# A nanobody against an archaeal RNA 2',3'-cyclic phosphodiesterase

Target, RNA 2',3'-cyclic phosphodiesterase from Archaea: MDVRTFVSIPIPNTSGLDPFMRDLKGIRGIKPSPTAQMHITLKFIGDIPEEKVDVVEECVLKSVSGISKGRISVKGTGAFPNQKAPRIIWAGVETSLPLEKMSADIGSRLEAEGIPFDTKPFKPHITVARVEGRPDISRILHNYSATEFASFICPAVLIMKSELSPKGATHTIMRMCELR

Starting nanobody, numbered sequentially along the chain: QVQLQESGGGLVQAGGSLRLSCTTSGFTSRILLVSWFRQAPGEEREFVGAITLVLGSTDYADSVKGRFTISRDNAKNTFYLQMNSLKTEDTAVYYCAAARIVPPNYRRPENYDYWGQGTQVTVSS

Every structure and every verdict on binding here is a computer prediction, not a measurement.

## The three CDR loops and the target's strands

What does Leu53Phe, a larger side chain in CDR2, do to the starting design, our first reference?

Result: The mutation is computed to be unfavorable. Leucine and phenylalanine both only graze target Met176, while the neighboring binder Val54 loses its contact with target Ile173. The ring may disturb the loop without gaining anything in return.

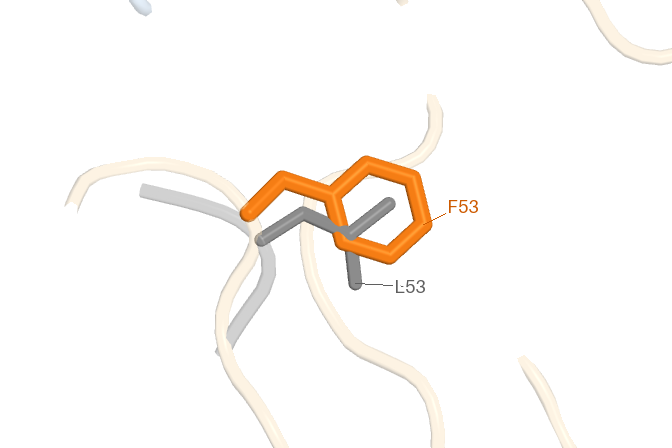
Leu53Phe, with the old side chain gray and the new one orange; target residues, blue in these close-ups, are too distant to appear here. Dashes in these pictures mark polar contacts in a single prediction; the text goes by what most predictions agree on, which may be fewer bonds.

How does Arg30Lys + Pro103Gly fare?

Result: The pair is predicted to destabilize the complex greatly. In the reference, binder Arg30 forms a salt bridge with target Glu57, and binder Pro103 brushes target His171 and Thr172. The mutant has no reliable pose. Lysine's shorter reach or glycine's flexibility could be responsible.

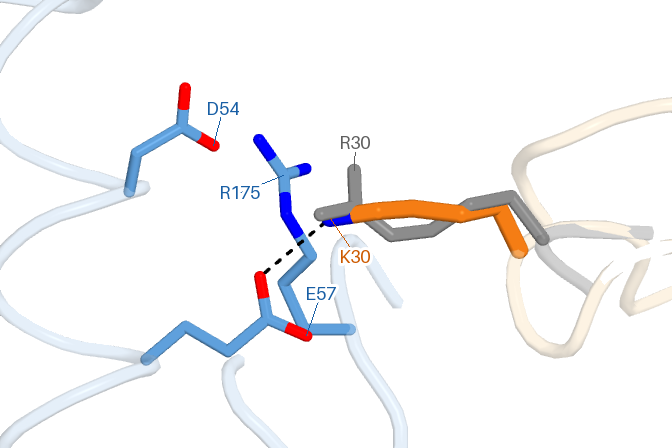
Arg30Lys beside target Asp54, Glu57 and Arg175.

What happens when Arg100Glu reverses a charge in CDR3?

Result: The reversal is computed to be highly unfavorable. The arginine makes only glancing contact with target Met174, which does not explain why the mutant cannot be placed with confidence.

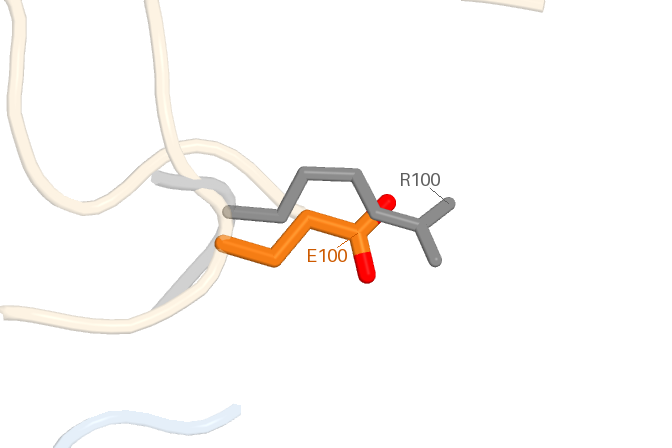
Arg100Glu, with no target residue near enough to draw.

What about keeping that charge and making position 53 polar, with Leu53Thr + Arg100Lys?

Result: Strong destabilization is predicted. The original residues lightly touch target Met176 and Met174, respectively, and the mutant's binding mode is uncertain. This pair alone cannot tell us which mutation matters.

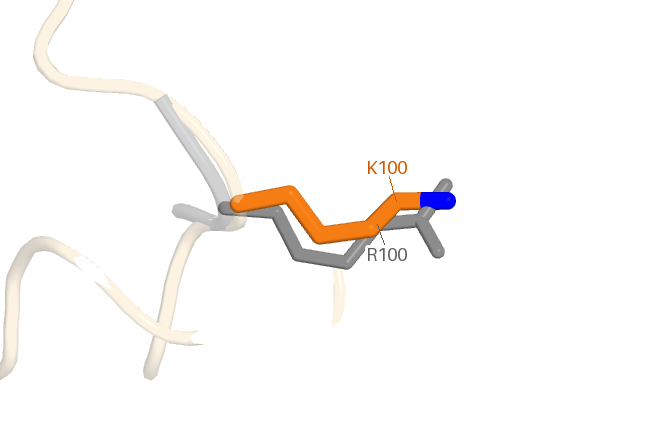
Arg100Lys, with no target residue in drawing range.

Does Ile101Leu, a swap between isomers, make a difference?

Result: It is computed to be very unfavorable. Binder Ile101 rests against target Thr172, whereas leucine yields no dependable pose. Size and hydrophobicity hardly change, so shape probably matters: isoleucine branches next to the backbone and favors an extended chain.

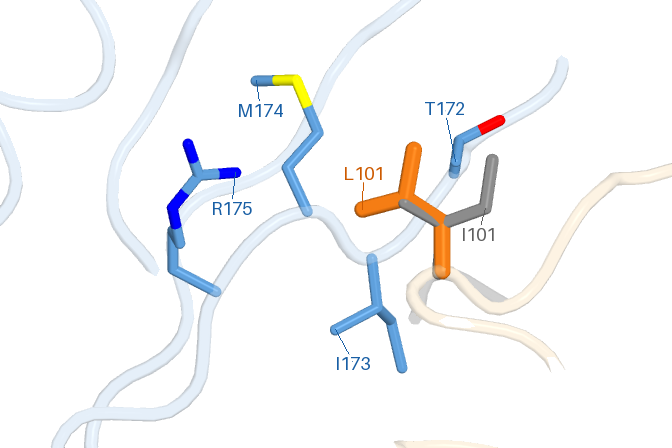
Ile101Leu overlaid on the reference pose, with target Thr172, Ile173, Met174 and Arg175.

What follows when Val54Gly removes a CDR2 side chain?

Result: The complex is predicted to be much less stable. Binder Val54 nestles against target Leu158, Ile173 and Met176, and the mutant finds no clear placement. Glycine presumably leaves this hydrophobic patch uncovered and may loosen the loop.

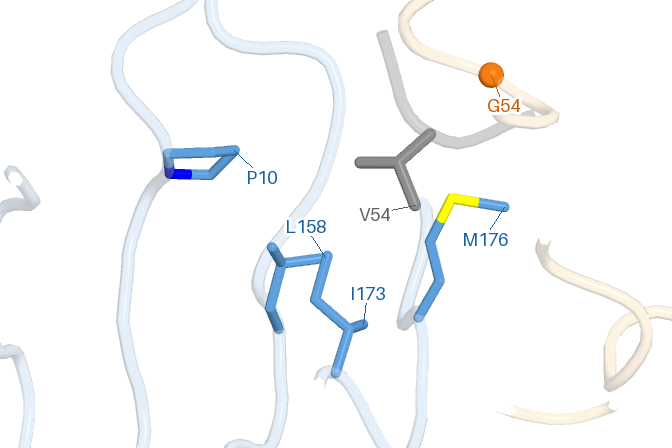
Val54Gly overlaid on the reference pose, with target Pro10, Leu158, Ile173 and Met176.

## CDR1 and the target's acidic helix

How does an aromatic ring do in CDR1, with Arg30Tyr?

Result: This mutation is computed to be strongly unfavorable. Tyrosine cannot reproduce the arginine's salt bridge to target Glu57, and no trustworthy pose emerges. That suggests arginine matters here, without showing that the bridge is the reason.

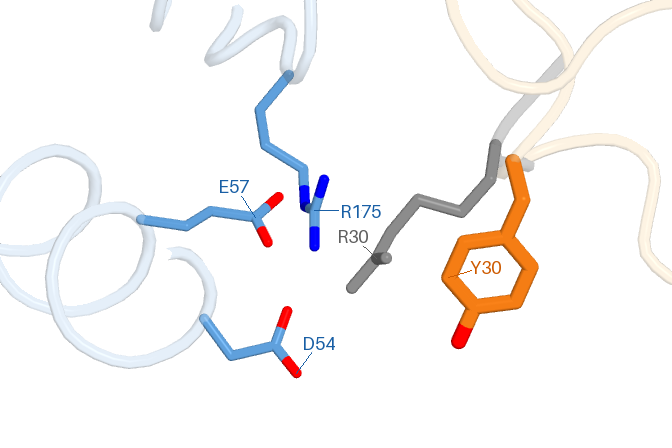
Arg30Tyr overlaid on the reference pose, with target Asp54, Glu57 and Arg175.

What does Ser29Arg + Asn111Val do?

Result: The pair is predicted to stabilize the complex and becomes the reference. Neither position holds a steady target contact before or after, so the contacts offer no explanation. Extra positive charge in CDR1 might suit the acidic helix, but neither mutation can be credited alone.

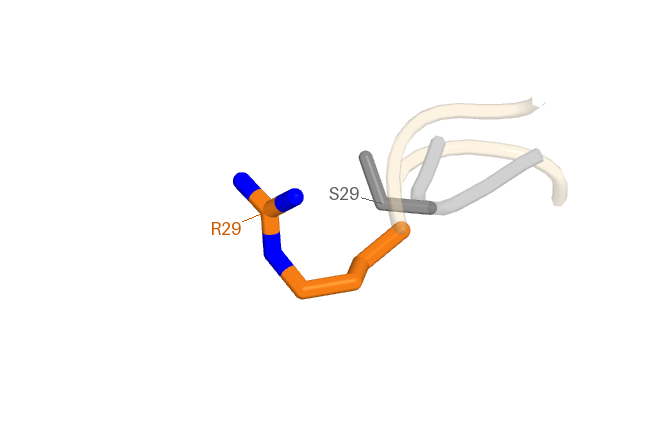
Ser29Arg, with no target residue close enough to show.

## The strand edge and the hydrophobic patch

What is the effect of Val102Thr, which trades a methyl for a hydroxyl?

Result: The trade is computed to be very unfavorable. Binder Val102 both packs against target Ile173 and shares a backbone-to-backbone hydrogen bond with it. Threonine could in principle keep that bond, yet its pose is unresolved. A polar group in this greasy contact is a plausible cause.

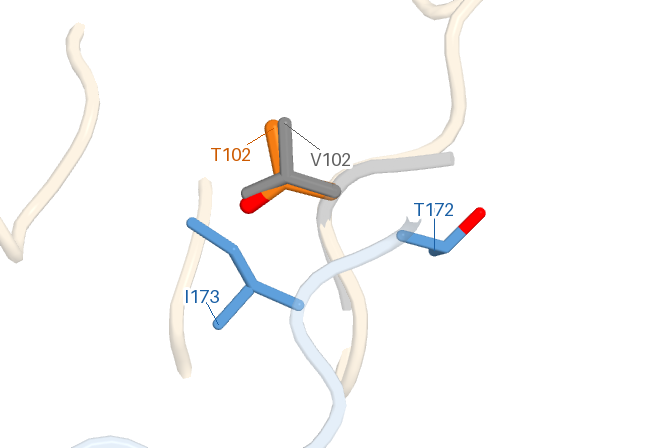
Val102Thr beside target Thr172 and Ile173.

How does Val54Leu + Pro103Ala compare with the reference?

Result: It is predicted to destabilize the complex. Binder Leu54 keeps target Met176 but exchanges Leu158 and Ile173 for Pro155 and Ala156, perhaps because it outgrows valine's niche. Alanine, like proline, just skims target Thr172. Elsewhere, binder Leu32 gains target Ile173 and binder Pro104 gains target His171 and Thr172, while binder Ile101 loses target Met174. New contacts need not mean a better fit.

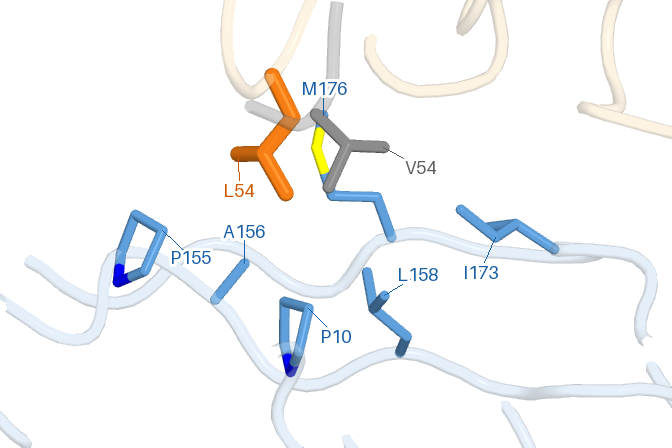
Val54Leu among target Pro10, Pro155, Ala156, Leu158, Ile173 and Met176.

And Arg30Gln + Pro103Tyr?

Result: A large loss of stability is predicted. In this reference, binder Arg30 forms salt bridges with target Asp54 and Glu57, which neutral glutamine cannot do. Tyrosine adds bulk where proline grazes target Thr172. Either change could account for the lack of a credible pose.

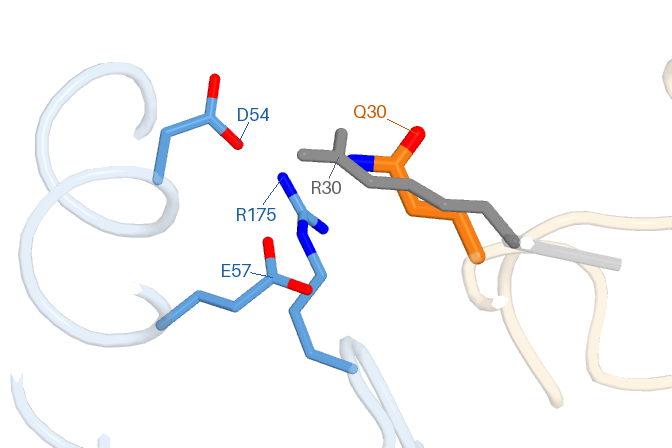
Arg30Gln overlaid on the reference pose, with target Asp54, Glu57 and Arg175.

What comes of Leu32Arg + Leu53Ile?

Result: Together they are computed to be highly unfavorable. Binder Leu32 lies against target Arg175 and Met176, and binder Leu53 brushes that methionine. The mutant cannot be positioned reliably. Repulsion between the new arginine and target Arg175 is plausible, though the isoleucine may contribute.

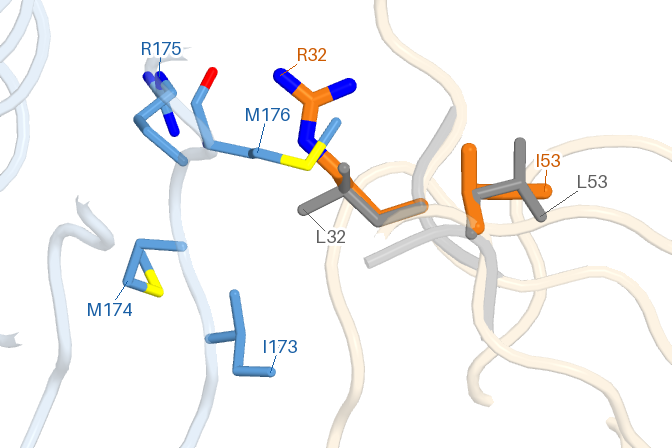
Leu32Arg + Leu53Ile overlaid on the reference pose, with target Ile173, Met174, Arg175 and Met176.

What does Arg100Lys do on its own?

Result: It is computed to be favorable and joins the reference. Lysine, like arginine, hardly touches target Met174. Binder Leu32 gains target Ile173 and binder Pro104 gains target His171, while binder Arg30 loses its bridges to target Asp54 and Glu57. The benefit therefore seems indirect. This also casts suspicion on Leu53Thr in the earlier pair, although the background differs.

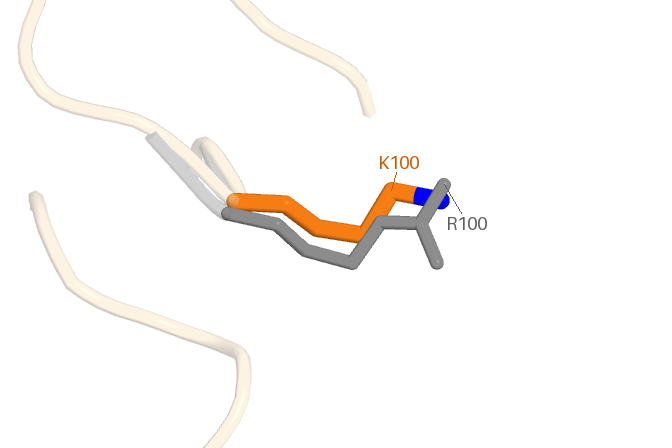
Arg100Lys, with the target too far away to draw.

How does CDR2 respond to Val54Ile + Leu55Arg?

Result: The pair is predicted to destabilize the complex severely. Binder Val54 contacts target Leu158, Ile173 and Met176, and binder Leu55 leans on target Pro10, Pro12 and Pro155. No convincing pose remains. Added bulk, or a charge on this nonpolar surface, could be the cause.

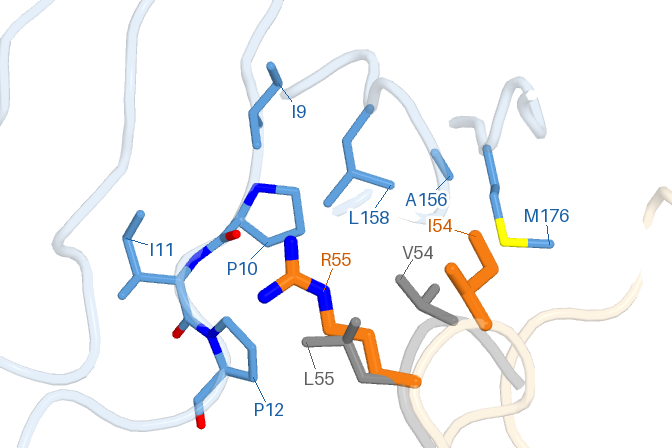
Val54Ile + Leu55Arg overlaid on the reference pose, with target residues including Pro10, Pro12, Leu158 and Met176.

## Around target Arg175 and Met176

What does the small, neutral side chain of Arg30Asn do?

Result: It is computed to be strongly unfavorable. In the current reference, binder Arg30 has no salt bridge and lies against target Arg175 despite their like charges. Asparagine removes that repulsion, yet gives no settled pose. Salt bridges alone thus seem insufficient to explain the preference for arginine, and its length or shape may count.

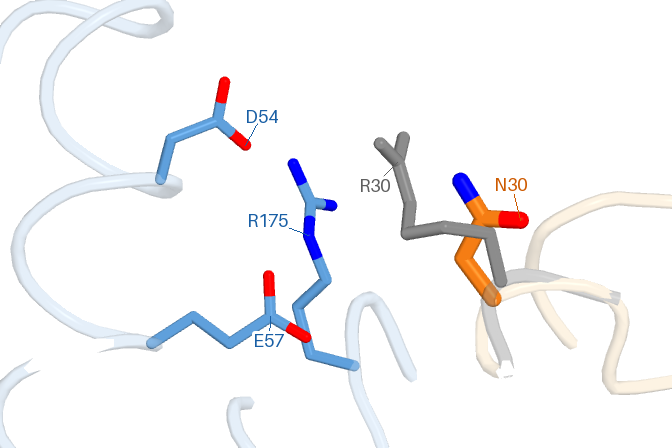
Arg30Asn overlaid on the reference pose, with target Asp54, Glu57 and Arg175.

What if Thr52Ile makes CDR2 more hydrophobic?

Result: The mutation is predicted to stabilize the complex and is carried forward. Threonine has no steady target contact, whereas isoleucine just reaches target Met176. Binder Val54 shifts from target Leu158 to Glu178, and binder Leu55 leaves target Pro12 and Pro155 for Met176. The loop appears to gather its nonpolar side chains around the methionine.

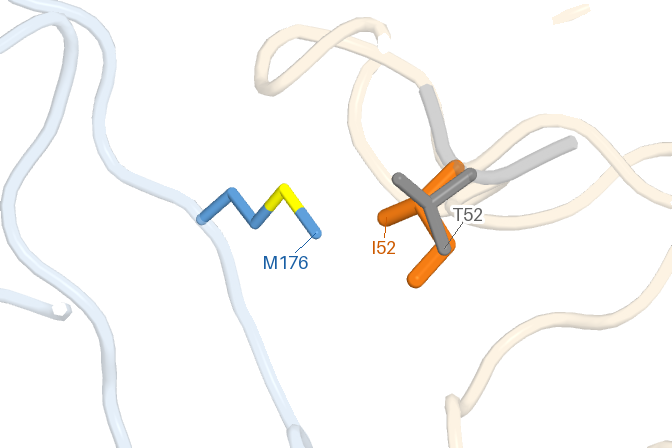
Thr52Ile beside target Met176.

And Ile52Gly at the same position?

Result: Glycine is computed to be far less favorable. The light touch on target Met176 disappears. Binder Val54 returns from target Glu178 to Leu158, binder Leu55 returns from target Met176 to Pro12, and binder Ile101 loses target Met174. This partial reversal suggests that isoleucine helps position its neighbors.

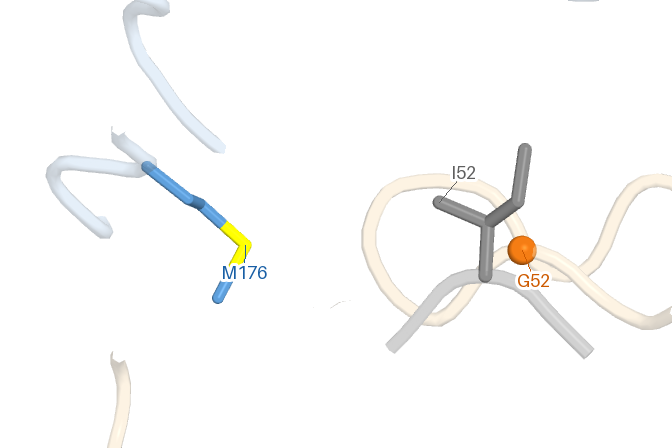
Ile52Gly beside target Met176.

## The whole interface

The best design carries Ser29Arg + Thr52Ile + Arg100Lys + Asn111Val. It is computed to be far more favorable than the start, with a confidently modelled interface.

Its sequence: QVQLQESGGGLVQAGGSLRLSCTTSGFTRRILLVSWFRQAPGEEREFVGAIILVLGSTDYADSVKGRFTISRDNAKNTFYLQMNSLKTEDTAVYYCAAAKIVPPNYRRPEVYDYWGQGTQVTVSS

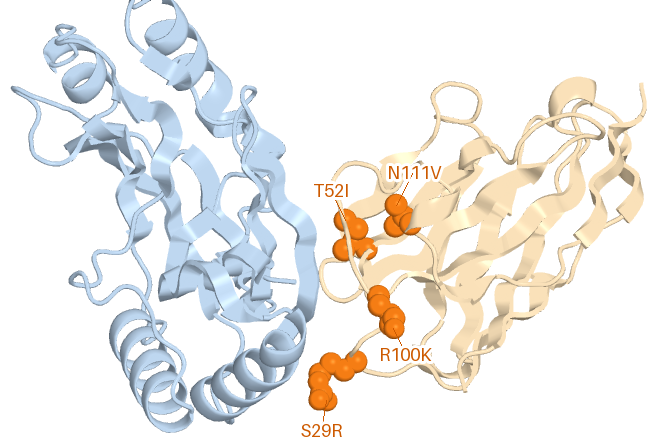
The final complex, with the target pale blue, the binder pale orange and side chains that differ from the start as orange spheres.

In CDR3, the predictions favor nonpolar, beta-branched residues along the target's strand: binder Ile101 against target Thr172 and Met174, and binder Val102 packed and backbone-bonded to target Ile173. Binder Pro103 and Pro104 extend the contact over target Thr172 and His171. At binder position 100, lysine is preferred to arginine.

Around target Met176, they favor aliphatic side chains: binder Leu32, Val54 and Leu55, apparently supported by Ile52. In CDR1, they favor keeping binder Arg30, which ends up against target Arg175. Binder Arg29 forms salt bridges with target Glu57 and Glu58 in the final model, though its effect is never separated from that of Asn111Val.

The binder substitutions that the predictions most clearly disfavor are glycine at 52 or 54, phenylalanine at 53, tyrosine or asparagine at 30, glutamate at 100, and even the conservative leucine at 101 or threonine at 102. Arginine at 32 or 55 also looks worth avoiding, though that evidence comes only from double mutants.